Engineer: What surface does this binder cover on its target, tubulin-specific chaperone A from Digenea?

The target sequence is: MTDKRLRTLSINTNVVKRILKEKSKYEEEVVKNTEIYNNKVAAQADEHDIKMARAILDESRMMVPDCQFRLTKAIKELESAAEECEEFRDTEEYKQAECLLQECLNTSS

The starting design, a 78-residue minibinder, is: GIQKYIELVEKYGEISKDEGLSEEELGEILAKIRPVLKQIVAMYSKTRDKRYADLVLELIAIFNKLMNQYFKLMAANQ

Here is the predicted structure of the unmutated complex.
């Protein structure tokens, strides 16, 4: 039976990884939806089609900061879980968690 | 049909008037709105009924209002 603290560490590591992937997916969607919207405006498309493209763009735009807020919270929880696992620092679970935290720190600003 | 989406958008519109929602309540509501929004967008694409487009725009306005409340609470709790 794996120690409960190591299990929690792995769960939080996977949560951070999942949110990072979601954020990247939404960032790509924003790029695509921006291009669609701009093309419809430039083509002077029907007013309802332009409103629809803008609505889809706005929806995708809001998901990036939502992911960022969830990521910030998940990183704090991962940090706390790692602190509980200091005696396990030689484990693969701990090494993966610390590597991920370092990556998030290097890209956070 | 469209009647269920009208009722959902009205429900979330009323919820958005409550400025006393907690961070957890706002997060849960925002997560529930997003699937509804996708469904209404799909219904517009399928039917080309402009009433669905109007519902999408209204629901996005509600989403943005709730998201702004959510951001304010997260900034205050930092």

Analyst: It covers a mostly helical surface. The target's M52, A55, I56, M62 and M63 form a nonpolar strip, with the acidic D49, D58, E59 and D66 along it and Y26 and E29 nearby. H48 and K51 lie toward one end, P65 and F69 toward the other. The binder meets this surface with its second and third helices and the loop between them. All the structures and changes in binding here come from computation, not measurement.

Engineer: Is the L57K variant expected to keep, gain or lose binding?

Analyst: It is likely to lose binding. L57, on the binder's third helix, rests against the target's K51 and A55, and with lysine there the binder cannot be placed reliably. Repulsion from the target's K51 is a plausible cause, though only an inference.

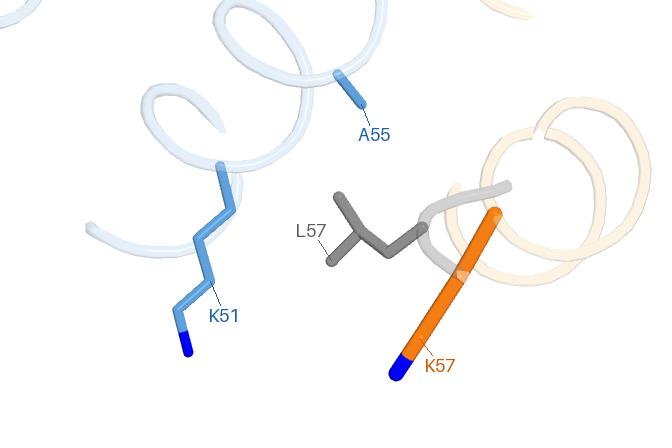
L57K beside the target's K51 and A55, with the old side chain in gray, the new one in orange and target residues in blue. These views use one predicted model apiece and draw its polar contacts as dashes; the text goes by what most predictions agree on, which may be fewer bonds.

Engineer: Does L37Y retain less affinity than the starting design?

Analyst: No, its predicted affinity is about the same. L37, on the binder's second helix, lies against the target's E59. The larger tyrosine keeps that contact and also reaches the target's I56, but the extra reach brings no clear benefit, so leucine stays.

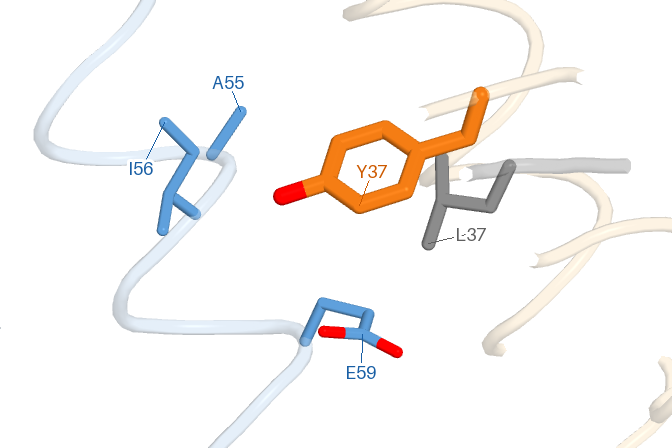
L37Y with the target's A55, I56 and E59.

Engineer: What would you expect L57D to do to the strength of binding?

Analyst: Probably nothing much. Aspartate gives up leucine's contacts with the target's K51 and A55, while the binder's Y44 gains contact with the target's H48 and its Y70 hydrogen-bonds to the target's D66. These may compensate. The mutation is not kept, but it suggests that L57K suffers more from its positive charge than from losing leucine.

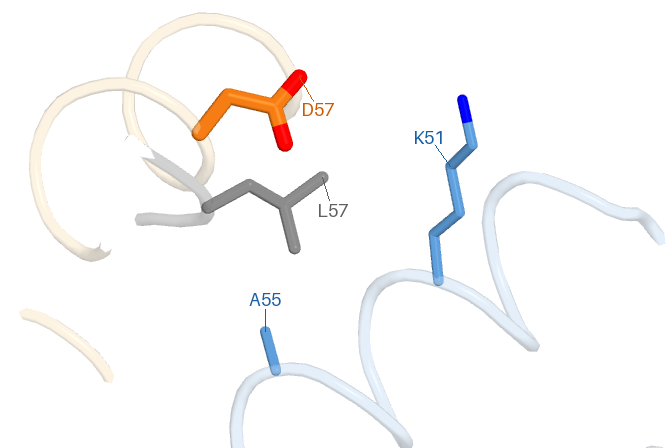
L57D with the target's K51 and A55.

Engineer: Does K50N make this a weaker binder?

Analyst: Not weaker, just about equivalent in the prediction. At this position early in the binder's third helix, lysine and asparagine both touch the target's H48, so that contact seems not to need a long, charged side chain. Lysine stays.

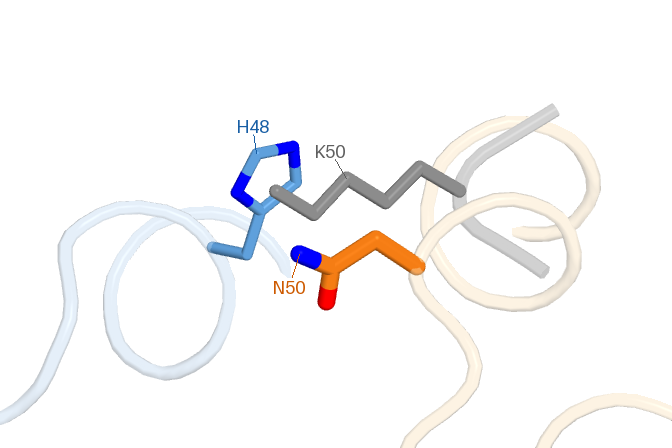
K50N with the target's H48.

Engineer: Would R34N leave the design binding any differently?

Analyst: Yes, it is predicted to bind more weakly. R34, on the binder's second helix, forms a salt bridge with the target's E59 and leans against its Y26 and M63. With asparagine, no dependable bound arrangement emerges. A short, neutral side chain presumably supplies neither the reach nor the charge.

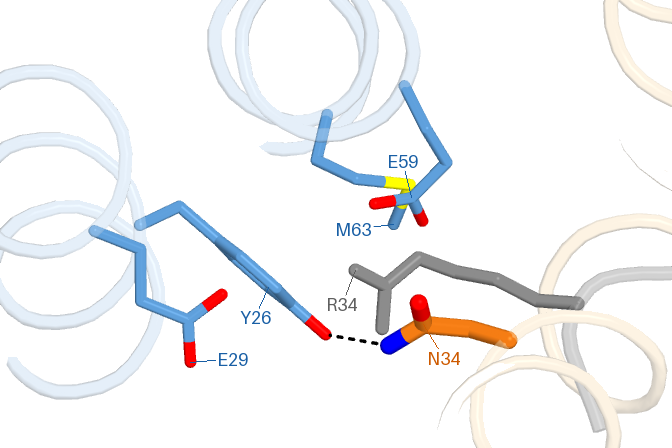
R34N with the target's Y26, E29, E59 and M63.

Engineer: Does N64V make the binder stick better?

Analyst: No, computed binding stays roughly where it is. N64, on the binder's third helix, sits against the target's M62, and valine does the same. Making this contact nonpolar offers no evident advantage, and asparagine remains.

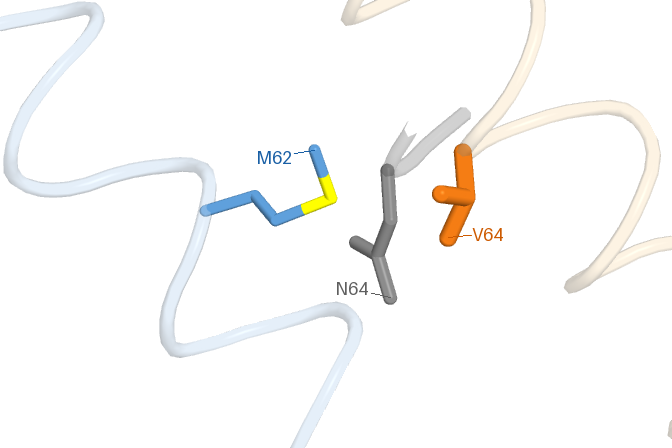
N64V with the target's M62.

Engineer: Should M67F keep, gain or lose binding?

Analyst: It is likely to keep it. Like methionine, phenylalanine at this third-helix position contacts the target's M62 and D66. The binder's F71 loses touch with the target's P65, at no clear net cost. The starting design is still the best design so far.

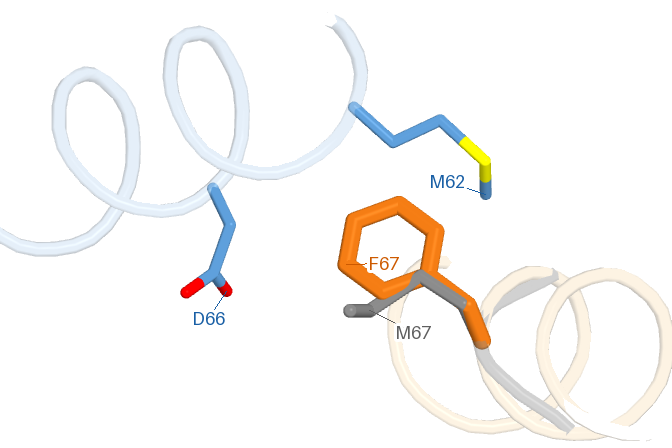
M67F with the target's M62 and D66, the old binder laid onto the new pose.

Engineer: Does the Y70Q variant hold less affinity than that design?

Analyst: No, it is expected to hold about the same. Y70, on the binder's third helix, only grazes the target's D66, as does glutamine. There seems to be little interaction to lose, and the mutation is not carried forward.

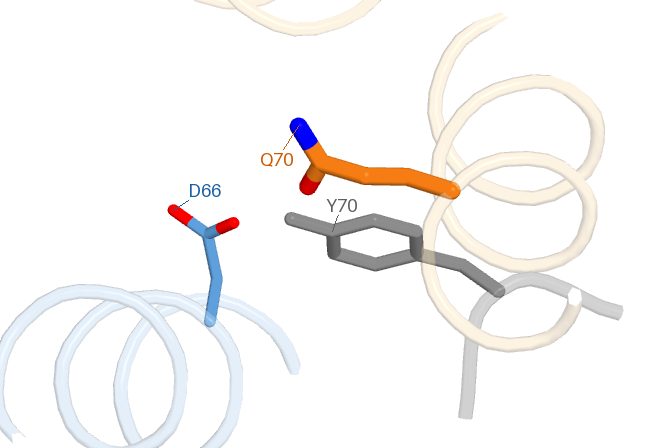
Y70Q with the target's D66.

Engineer: What is L37R expected to do to binding, if anything?

Analyst: Probably strengthen it, and by a large margin. Where leucine merely lies against the target's E59, arginine forms a salt bridge with it and also contacts the target's I56. Tyrosine reaches I56 too without helping, so the charge pairing is the likelier source of the gain. This variant becomes the best design so far, and L37R is carried forward.

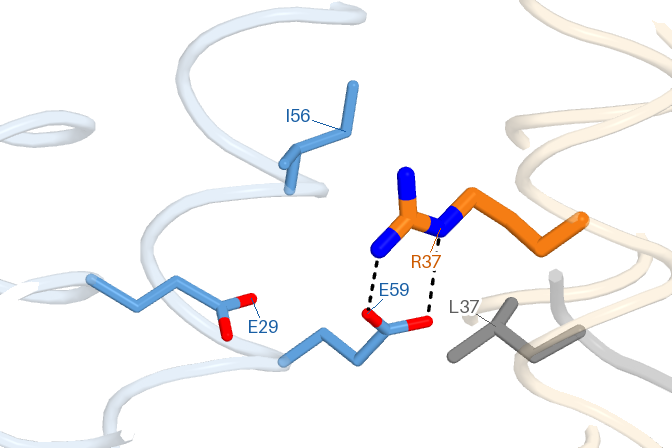
L37R with the target's E29, I56 and E59.

Engineer: On that design, does M67L make a weaker binder?

Analyst: Yes, a weaker one by prediction. Both side chains contact the target's M62, although the binder's R34 no longer nestles against the target's E59. Branched leucine may fit less easily than flexible methionine, but the local contacts do not explain the loss.

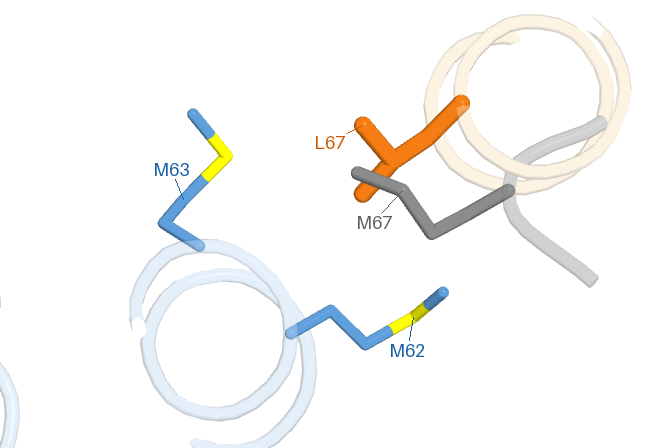
M67L with the target's M62 and M63.

Engineer: Would R34E bind any differently from the best design so far?

Analyst: Yes, more weakly, as modelled. In this design the binder's R34 makes salt bridges with the target's E29 and E59 and touches its M63. Glutamate trades these for a hydrogen bond to the target's Y26 and puts a negative charge close to E29. Contacts shift elsewhere too, but the reversed charge is the simplest explanation.

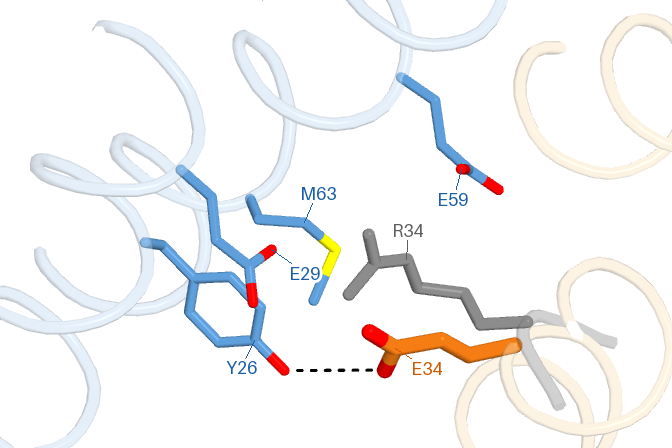
R34E with the target's Y26, E29, E59 and M63.

Engineer: Does R34Y improve the binder's hold?

Analyst: No, it makes predicted binding worse. Tyrosine lies against the target's Y26, E59, S60 and M63 and hydrogen-bonds to its E29, which also gains a salt bridge from the binder's K38. However, arginine's own salt bridges are gone, as are some contacts with the target's H48 and M52. Broad contact apparently cannot replace a positive charge here, so R34 stays.

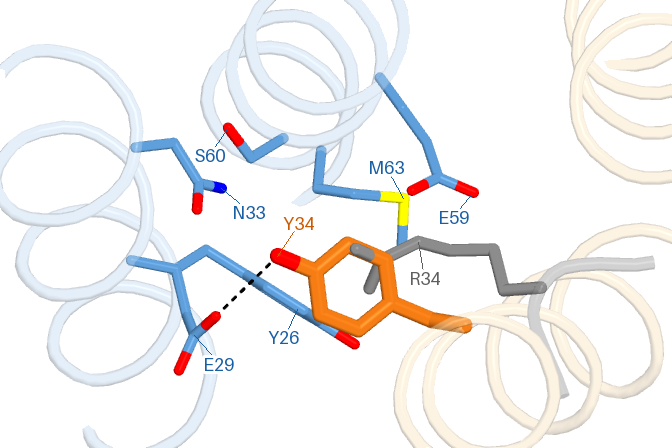
R34Y with the target's Y26, E29, N33, E59, S60 and M63.

Engineer: Is G13A expected to gain binding, lose it or keep it?

Analyst: It is likely to keep it. Position 13 is on the binder's first helix, where neither residue makes lasting contact with the target. Alanine generally suits a helix better than glycine, but no benefit shows here and glycine remains.

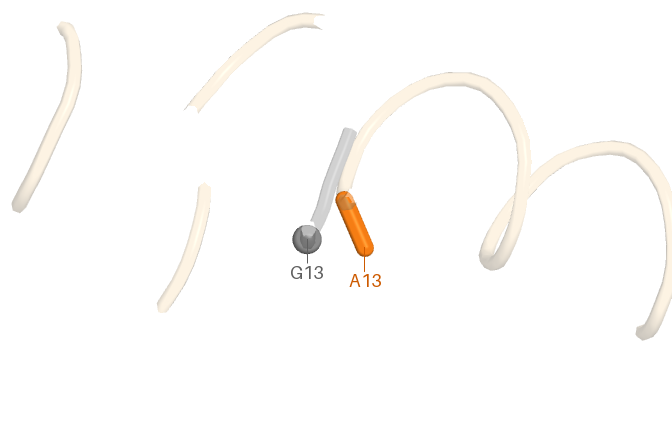
G13A, with no target residue close enough to be drawn.

Engineer: Does N64K retain less affinity than the best design so far?

Analyst: No, it is predicted to hold more. Lysine preserves asparagine's contact with the target's M62 and extends to its D58, forming a salt bridge. The binder's F63 also gains contact with M62. Since valine makes no difference in the starting design, reaching D58 with a positive charge probably accounts for the gain. N64K joins L37R in the best design so far.

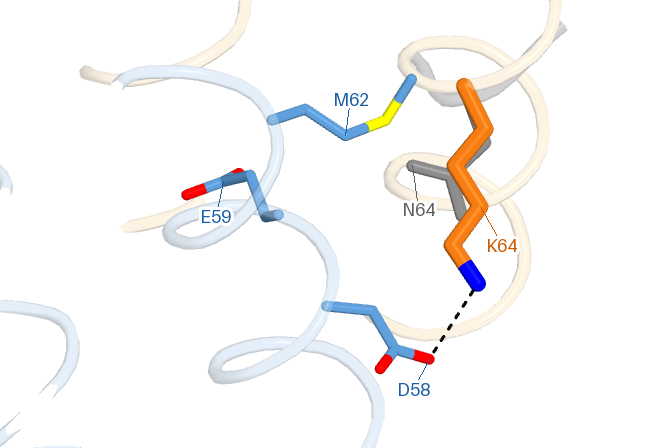
N64K with the target's D58, E59 and M62.

Engineer: With those mutations in place, what would you expect M67F to do to binding?

Analyst: Probably weaken it. Phenylalanine keeps the contact with the target's M62 and adds D66, but the binder's F71 loses its contacts with the target's P65 and D66. The same mutation is neutral in the starting design, where F71 gives up only P65, so displacing F71 may cost more now. Methionine stays.

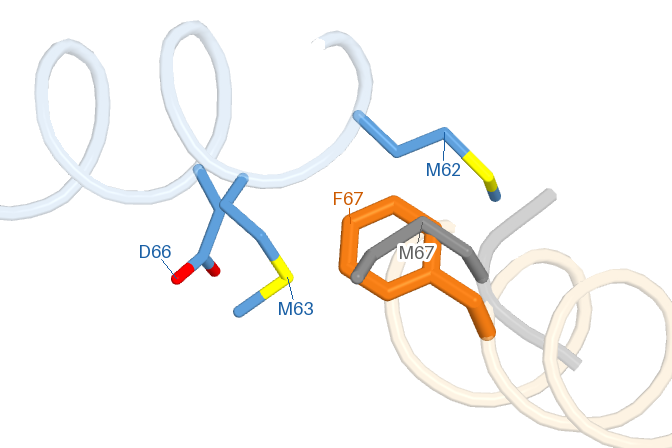
M67F with the target's M62, M63 and D66.

Engineer: Does going back to leucine with R37L make this a weaker binder?

Analyst: Yes, a far weaker one in the prediction. Leucine still touches the target's E59, but it cannot form the salt bridge and does not reach the target's I56. The binder's V41 shifts from the target's M52 to I56 without making up the loss. This supports the importance of arginine's charge even with K64 present, and R37 is retained.

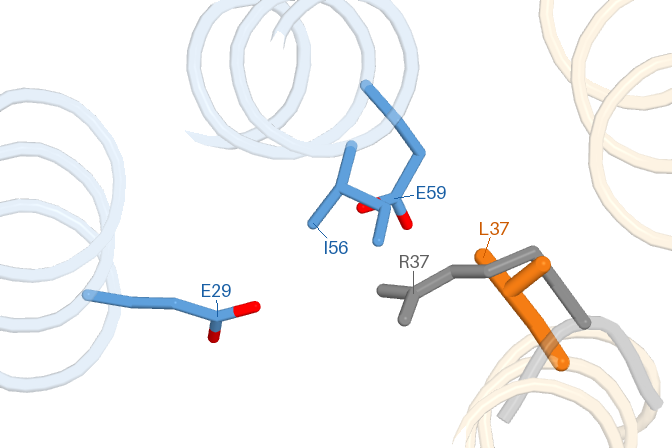
R37L with the target's E29, I56 and E59.

Engineer: Would F63S change how strongly the design binds?

Analyst: Yes, it is computed to bind much more weakly. F63, on the binder's third helix, spreads its ring across the target's E59, M62 and M63. Serine offers only a hydrogen bond to E59, and the binder's R34 loses its salt bridge to that residue. The ring seems both to cover the methionines and to support the charge pairing beside them, so it stays.

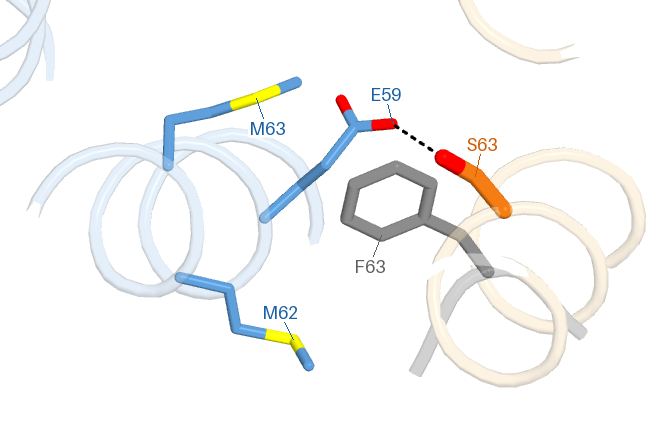
F63S with the target's E59, M62 and M63.

Engineer: Does M74Q make the binder stick better?

Analyst: No, modelled binding is roughly unchanged. M74, near the end of the binder's third helix, rests on the target's F69. Glutamine keeps that contact and adds a hydrogen bond to the target's D66. At the edge of an interface, competition from water may leave such a bond worth little. The mutation is not kept.

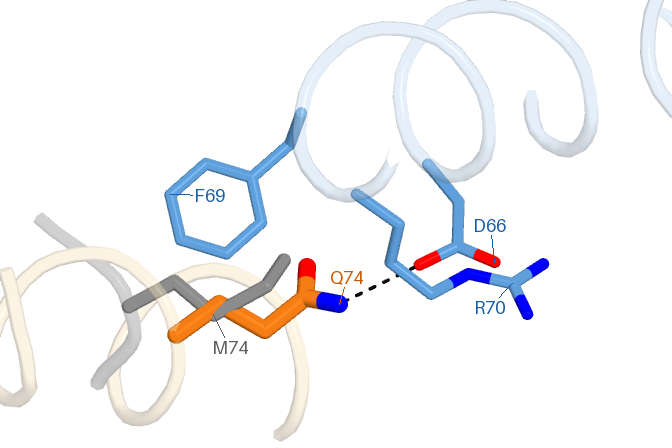
M74Q with the target's D66, F69 and R70.

Engineer: Is A53L expected to keep, gain or lose binding?

Analyst: It is likely to keep it. A53, on the binder's third helix, touches the target's H48. Leucine reaches the target's M52 as well, but the binder's V41 loses its own contact with M52. One contact appears to replace another, and alanine remains.

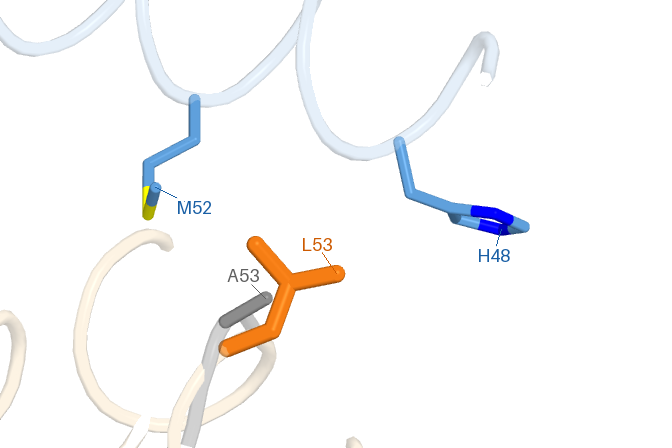
A53L with the target's H48 and M52.

Engineer: Which design is the best overall?

Analyst: The one carrying L37R and N64K. It is predicted to bind far better than the starting design, and its interface is modelled with confidence.

Its sequence is: GIQKYIELVEKYGEISKDEGLSEEELGEILAKIRPVRKQIVAMYSKTRDKRYADLVLELIAIFKKLMNQYFKLMAANQ

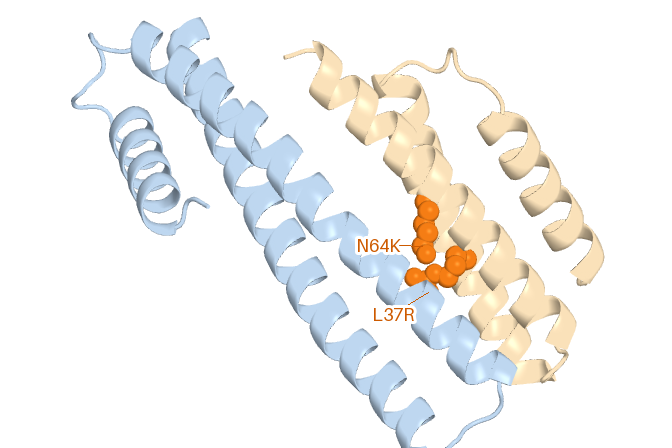
The whole final complex, with the target in pale blue, the binder in pale orange and the side chains that differ from the start as orange spheres.

Engineer: What does this target want from a binder?

Analyst: The predictions favor long, positive side chains that reach the target's acidic residues, set around a nonpolar center. On the binder, that means arginine at 37 for the target's E59, arginine at 34 for its E29 and E59, and lysine at 64 for its D58. Between them, they favor phenylalanine at binder position 63 over the target's M62 and M63, with methionine at 67 alongside.

Toward one end, the binder's V41, Y44 and V56 cover the target's M52, its I60 meets A55 and I56, and its R48 pairs with D49, though no variant tests these positions. Binder positions 13, 50, 53, 70 and 74 tolerate the mutations tried without gaining from them.

The predictions argue against giving up either arginine at 34 or 37, shrinking F63 to a small polar residue, or placing lysine at 57 near the target's K51. Once R37 is present, they also disfavor leucine or phenylalanine at 67 in the designs tried. Extra contact or an added hydrogen bond alone brings no predicted gain in these variants, whereas both improvements add a salt bridge while preserving the nonpolar center.